The target is a bacterial ribosomal protein S18 acetylase RimI-like enzyme.

Target sequence: MIRPYKPADKEILLKIFNLNIPIFFDKNEIEDFEKYLDQNAQTYLTVEVDNTIVGGTGYYINEKDASGRITWIFFDPSYSGKGLGKQSVEHCLKILSKDKRVEKLIVITSQLTYKFFEKFYFNIHRIEKNYWGGGGGGGGGGGLDLYEMEMSNEEKSAADNHNSVPLINL

Starting nanobody, numbered sequentially along the chain: EVQLVESGGGLVQPGGSLRLSCAASGFTISENAVLWVRQAPGKGLEWIGRIKTGGRIYDNPSLKSLVTISRDNSKNTLYLQMNSLRAEDTATYYCAREFSPHFPGFYWGQGTTVTVSS

Predicted structure:
Amino acid sequence: MIRPYKPADKEILLKIFNLNIPIFFDKNEIEDFEKYLDQNAQTYLTVEVDNTIVGGTGYYINEKDASGRITWIFFDPSYSGKGLGKQSVEHCLKILSKDKRVEKLIVITSQLTYKFFEKFYFNIHRIEKNYWGGGGGGGGGGGLDLYEMEMSNEEKSAADNHNSVPLINL
Amino acid sequence: EVQLVESGGGLVQPGGSLRLSCAASGFTISENAVLWVRQAPGKGLEWIGRIKTGGRIYDNPSLKSLVTISRDNSKNTLYLQMNSLRAEDTATYYCAREFSPHFPGFYWGQGTTVTVSS
Repeated sequence: MIRPYKPADKEILLKIFNLNIPIFFDKNEIEDFEKYLDQNAQTYLTVEVDNTIVGGTGYYINEKDASGRITWIFFDPSYSGKGLGKQSVEHCLKILSKDKRVEKLIVITSQLTYKFFEKFYFNIHRIEKNYWGGGGGGGGGGGLDLYEMEMSNEEKSAADNHNSVPLINL
Repeated sequence: EVQLVESGGGLVQPGGSLRLSCAASGFTISENAVLWVRQAPGKGLEWIGRIKTGGRIYDNPSLKSLVTISRDNSKNTLYLQMNSLRAEDTATYYCAREFSPHFPGFYWGQGTTVTVSS
């Protein structure tokens, strides 16, 4: 079940977020995620399985660049393989693609997870190597790279063309 | 609370030099992407340079010979050294920390004004 975030969820979501560090998120992101929850919670969503909070996802509209954006999406690793990521992305894209302010859809991810978003027809728009630094001297010094991924809002394009096929992976 | 406080602005004659400081609190400057930006009167924001977590500096190529960005991690402070200043360098100078790319934005300082005039 995907439902609106409420303040009582914050501590549980931060705990689950921390389970995704350092593999999927950098340690310095947790303070920014907490601030986001405190200031922008109206568009964040809590994901539950059997009345248990298992993760979160969110969206927002950036009118400056006419984009609909998926924010932090993450889950308790013990719930992997249950399609929660797919359901969460589909939920956010359904909301964003119908908003007339949205001309393109954007998600931020890393070198480890960008292929998941390619399944929803996101394409790599920009890579910033080692964005979440911390490079070690031992030759394996990779932090996480920033992968900015983008997809045109097909509902807006379809209105212009009328020959569109529905977004298959939404 | 994340805060950035710029200082060192003021009136300077053409050809002069000035060093701006940005004192950071509520975060570790060496663990974040931080930058300098300026806004001349009647103009848009102009990116000056960015220092990333690993210490690598990315300068605006059009300003590279005019400015030097550095940091002192022990003082949690970012610096902008400006030399051979011209009237066109008159601007408000801001330091900023990038907020998360998942929700793009910046934590901004209040700015410090540099006026280059005879």

All structures and binding effects here are computed rather than measured, so they may be mistaken.

The first candidate combines E98T and F99N in the binder's CDR3 and comes out behind in the prediction. In the starting design, E98 hydrogen-bonds to target Y131, and F99 lies against the target helix at D32, K35 and Y36. The variant has no reliable pose. Shorter polar side chains probably cannot keep those contacts, though neither replacement can be blamed alone.

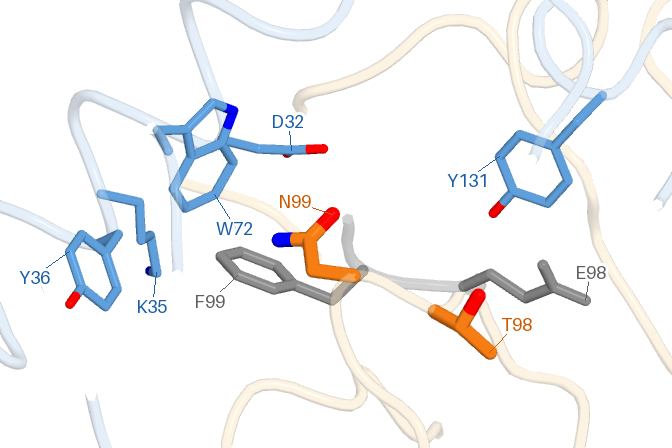
E98T and F99N, laid onto the earlier pose near target D32, K35, Y36 and Y131, with old side chains gray, new ones orange and target residues blue. Each close-up shows one of several predicted models, with close polar atoms joined by dashes; the description keeps to bonds found in a majority of the models.

S100K, also in CDR3, is predicted to impair binding. The serine sits against target W72, and with lysine the complex becomes uncertain, suggesting little room for a long, charged side chain.

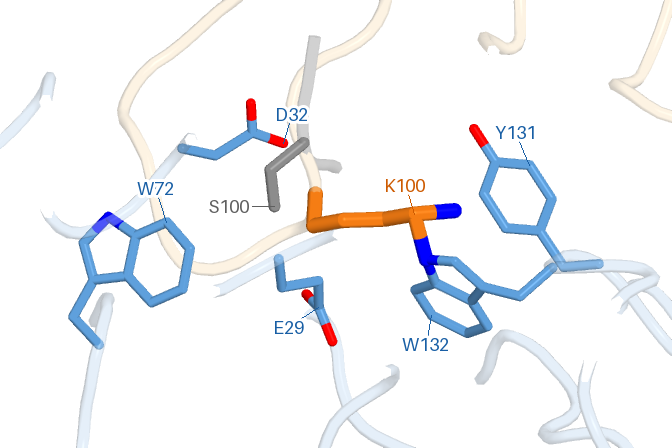
S100K beside target E29, D32 and W72.

In CDR2, K52E comes out behind in the prediction. The lysine forms a salt bridge with target E128. Glutamate would put two negative charges together, which may be why no convincing pose emerges.

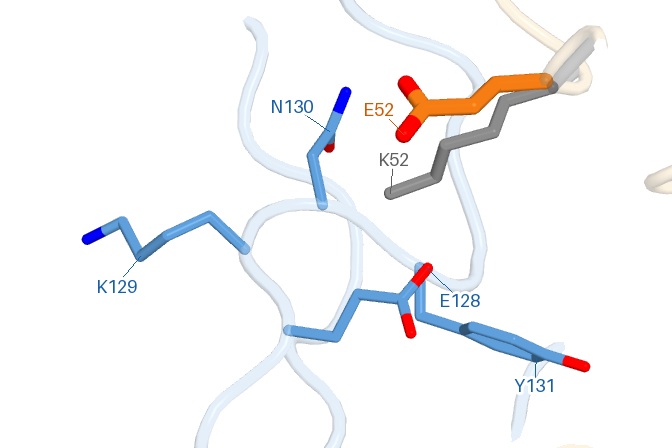
K52E, laid onto the earlier pose near target E128 and Y131.

The CDR3 replacement P104A is predicted to impair binding. Proline rests on target Y60 and R69, whereas the alanine variant cannot be placed reliably. It plausibly gives up both contact surface and loop stiffness.

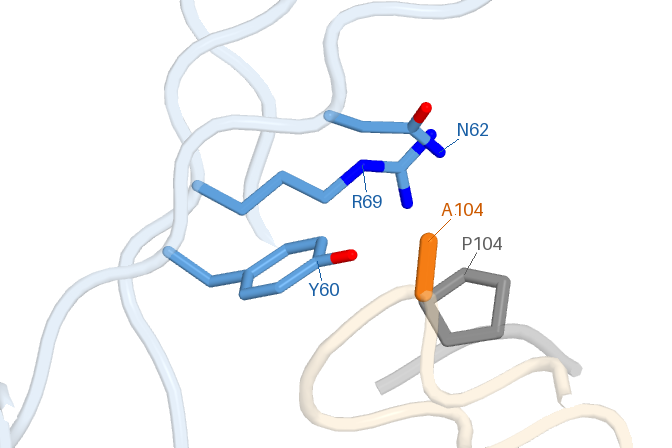
P104A with target Y60, N62 and R69.

With H102M, in the same loop, the prediction puts the candidate behind. Histidine hydrogen-bonds to target E29 while fitting against W72 and I108. Methionine has neither the ring nor the hydrogen-bond donor, a likely reason its pose is unresolved.

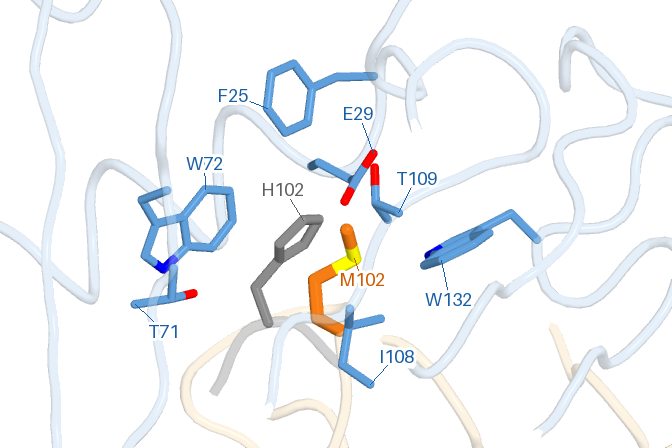
H102M among target E29, W72 and I108.

H102Y is also predicted to impair binding, again leaving the pose in doubt. Tyrosine is aromatic and can donate a hydrogen bond, so histidine's smaller size and the placement of its nitrogens near target E29 seem to matter.

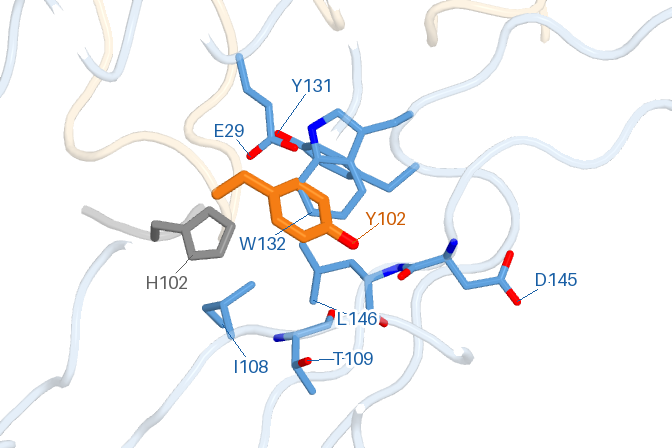
H102Y, laid onto the earlier pose near target E29, I108 and W132.

K52L, in CDR2, comes out ahead in the prediction and replaces the starting design as the running best. The salt bridge to target E128 disappears, and leucine only grazes that residue, so the contacts do not explain the gain. A positive charge appears dispensable here, even though a negative one fares poorly.

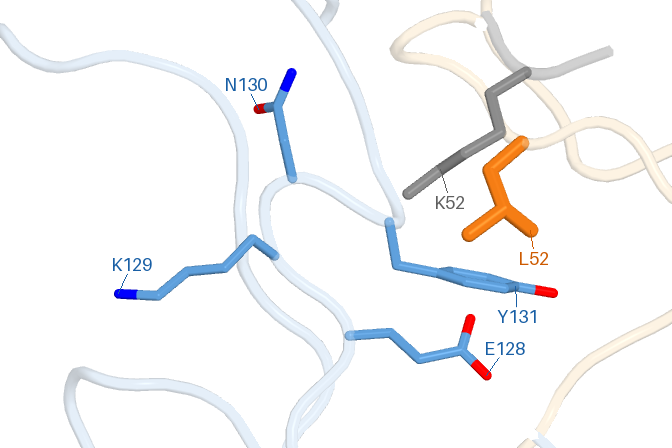
K52L near target E128 and Y131.

Next door, T53P is predicted to improve binding and is carried forward with L52. Threonine hydrogen-bonds to the backbone of target Y131 and touches G133; proline instead lies against Y131. Binder L52 now settles onto target E128, and binder Y58 hydrogen-bonds to it, while the binder loses R50's salt bridge to E128 and E98's hydrogen bond to Y131. Proline may hold CDR2 in a shape that suits this target loop.

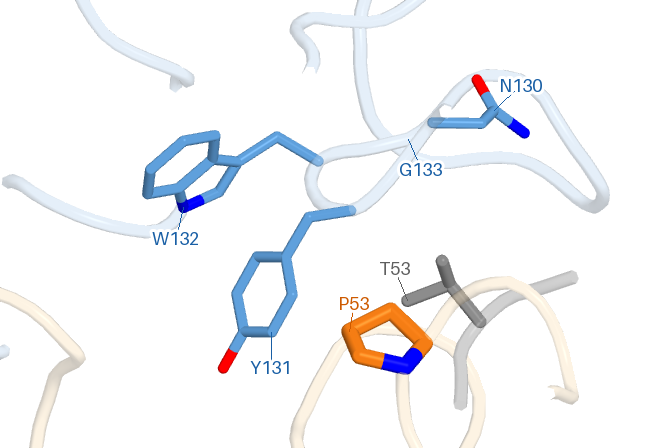
T53P beside target Y131, W132 and G133.

P101S, in CDR3, falls far behind in the prediction. The proline nestles among target I108, Y131, W132 and L146, and without it there is no dependable pose. A small hydroxyl side chain is presumably a poor match for this hydrophobic pocket, and it may loosen the loop too.

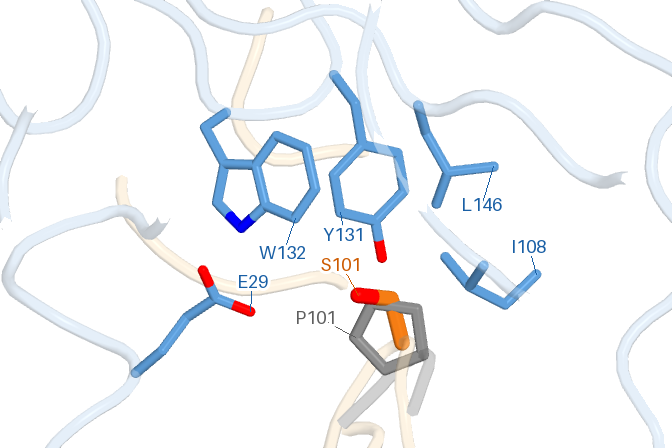
P101S among target I108, Y131, W132 and L146.

Pairing N32H in CDR1 with P104E in CDR3 is predicted to improve binding, and both join the running best. Binder N32 has no consistent contact, and H32 only brushes target D32. Proline 104 touches target Y60, whereas glutamate makes a backbone hydrogen bond with Y60, hydrogen bonds to N62 and N169, and a salt bridge with R69. Elsewhere, binder G54 gains a backbone hydrogen bond with target Y131, and binder P101 loses contact with target I108. The polar network makes E104 the likelier contributor, but this candidate does not separate the two.

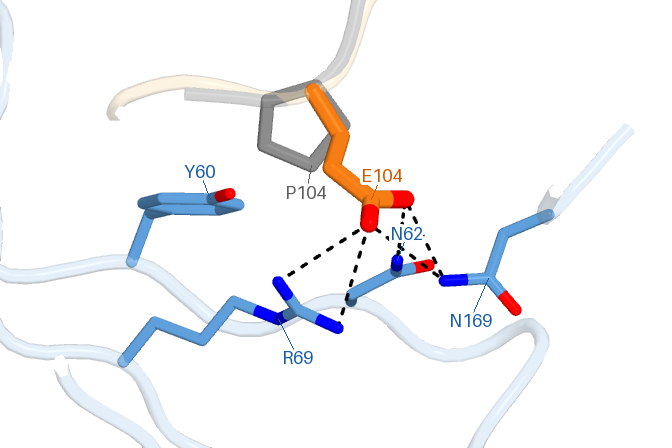
P104E with target Y60, N62, R69 and N169.

Back in CDR2, L52F comes out behind in the prediction. Both side chains lie against target E128 and Y131, so the ring finds no new partner, and framework W47 loses contact with target V165. The extra bulk may shift how the binder sits, though the local contacts give no clear answer.

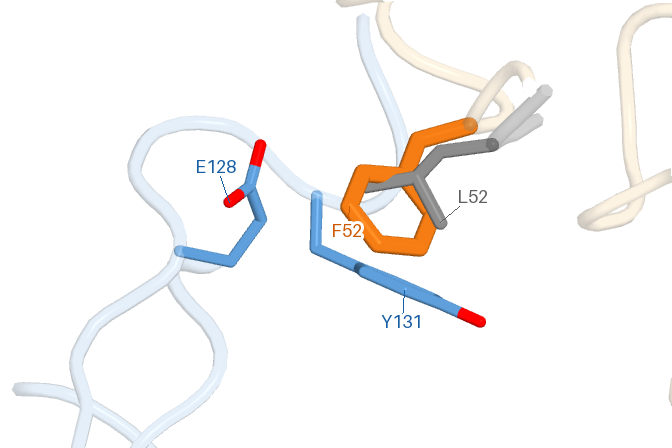
L52F beside target E128 and Y131.

P53M is predicted to impair binding severely. Methionine touches target Y131 and W132 just as proline does, but binder G54 loses its backbone bond to Y131, and binder Y58 lets go of target E128. The earlier bonds from binder R50 and E98 return without compensating. As with threonine, this suggests that proline's value lies in shaping CDR2.

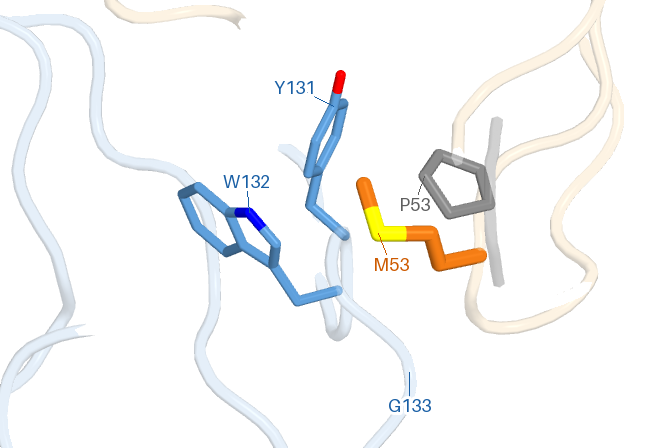
P53M near target Y131, W132 and G133.

The charge reversal R50E, in CDR2, leaves the candidate behind in the prediction. Arginine sits near the like-charged target R126, so glutamate might seem attractive. But arginine also leans on target I168, whereas glutamate scarcely reaches L167, and binder G54's backbone bond is lost. Packing apparently matters more than relieving that repulsion.

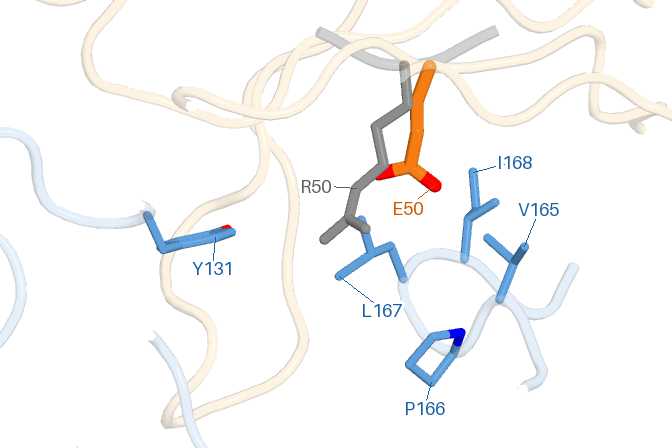
R50E near target V165, L167 and I168.

Together, E31D in CDR1, Y58N in CDR2 and E104P in CDR3 come out far behind in the prediction. Position 31 trades packing against target N28 for a hydrogen bond. Asparagine 58 hardly reaches target E128, where tyrosine both hydrogen-bonds and packs while also covering P166. Proline 104 still touches target Y60, N62 and R69, but without glutamate's polar bonds, and binder F99 slips off target K35 and Y36. Any of these losses could contribute.

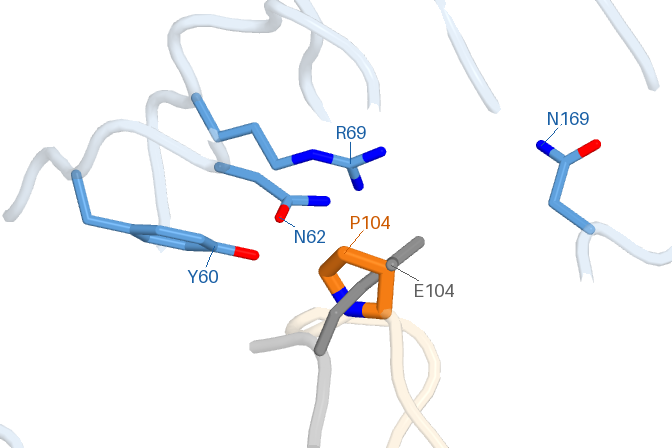
E104P with target Y60, N62, R69 and N169.

The combination of E31S, G54S and F103W, one in each CDR, is predicted to improve binding and becomes the running best. Serine 31 only skims target N28 and W132, where glutamate rests on N28, and serine 54 keeps the backbone bond to target Y131. Tryptophan 103 meets the same target residues as phenylalanine, Y36, N40 and Y60, perhaps covering them more fully. Binder H32 and F99 also gain packing against target D32. No single replacement can take the credit.

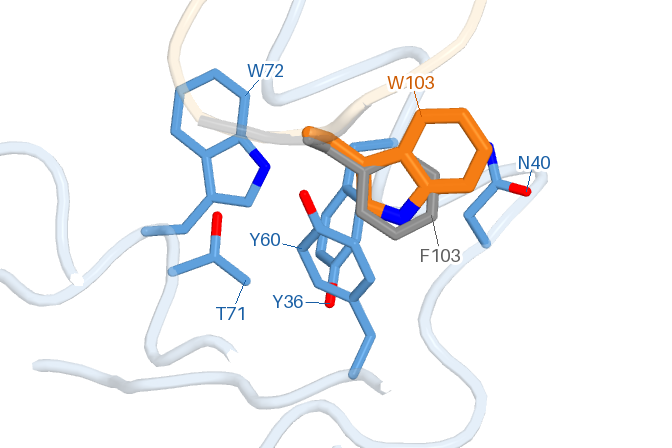
F103W among target Y36, N40 and Y60.

H32Y, Y58N and H102Y, again spanning the three CDRs, are predicted to impair binding greatly. In the running best, binder H32 hydrogen-bonds to target D32, Y58 to target E128, and H102 to target E29 and T71. The variant has no trustworthy pose. H102Y is already unfavorable alone in the starting design and probably contributes, but the shares of the other two are unknown.

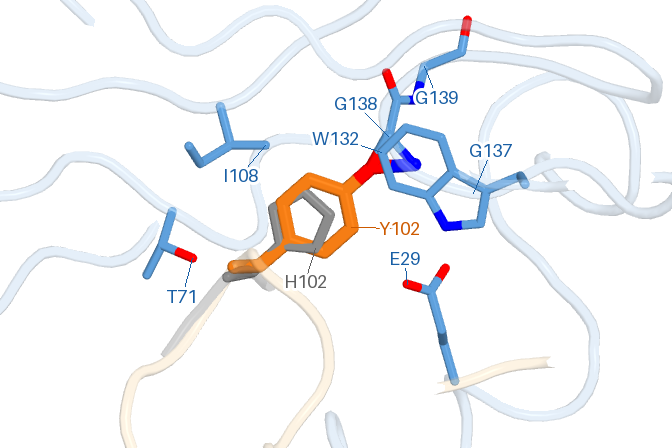
H102Y near target E29, T71, I108 and W132.

The best design overall carries E31S, N32H, K52L, T53P, G54S, F103W and P104E. It comes out far ahead of the start in the prediction, with a confidently modelled interface.

Final sequence: EVQLVESGGGLVQPGGSLRLSCAASGFTISSHAVLWVRQAPGKGLEWIGRILPSGRIYDNPSLKSLVTISRDNSKNTLYLQMNSLRAEDTATYYCAREFSPHWEGFYWGQGTTVTVSS

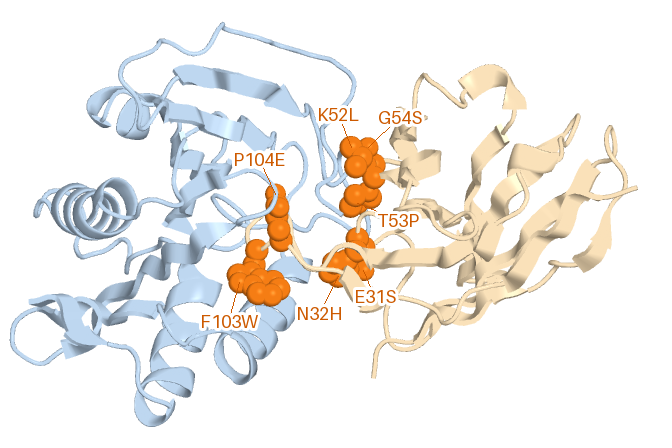
The final complex, with the target pale blue, the binder pale orange and side chains that differ from the start as orange spheres.

The predictions favor a binder anchored by CDR3: a small residue at 100 against target W72, proline at 101 in the hydrophobic pocket, and histidine at 102 reaching target E29. Aromatics at 99 and 103 along the target helix, and glutamate at 104 facing target R69, also appear to suit, although that evidence comes from combined replacements.

In CDR2, they favor a medium-sized aliphatic residue at 52 and proline at 53 against the target's E128 to W132 stretch, with Y58 bonding to E128 and R50 resting on target I168. Framework V37, L45, W47 and W108 add hydrophobic cover for the target's C-terminal tail. The predictions discourage acids at 50 or 52, phenylalanine at 52, lysine at 100, alanine at 104, and giving up P53, P101 or H102.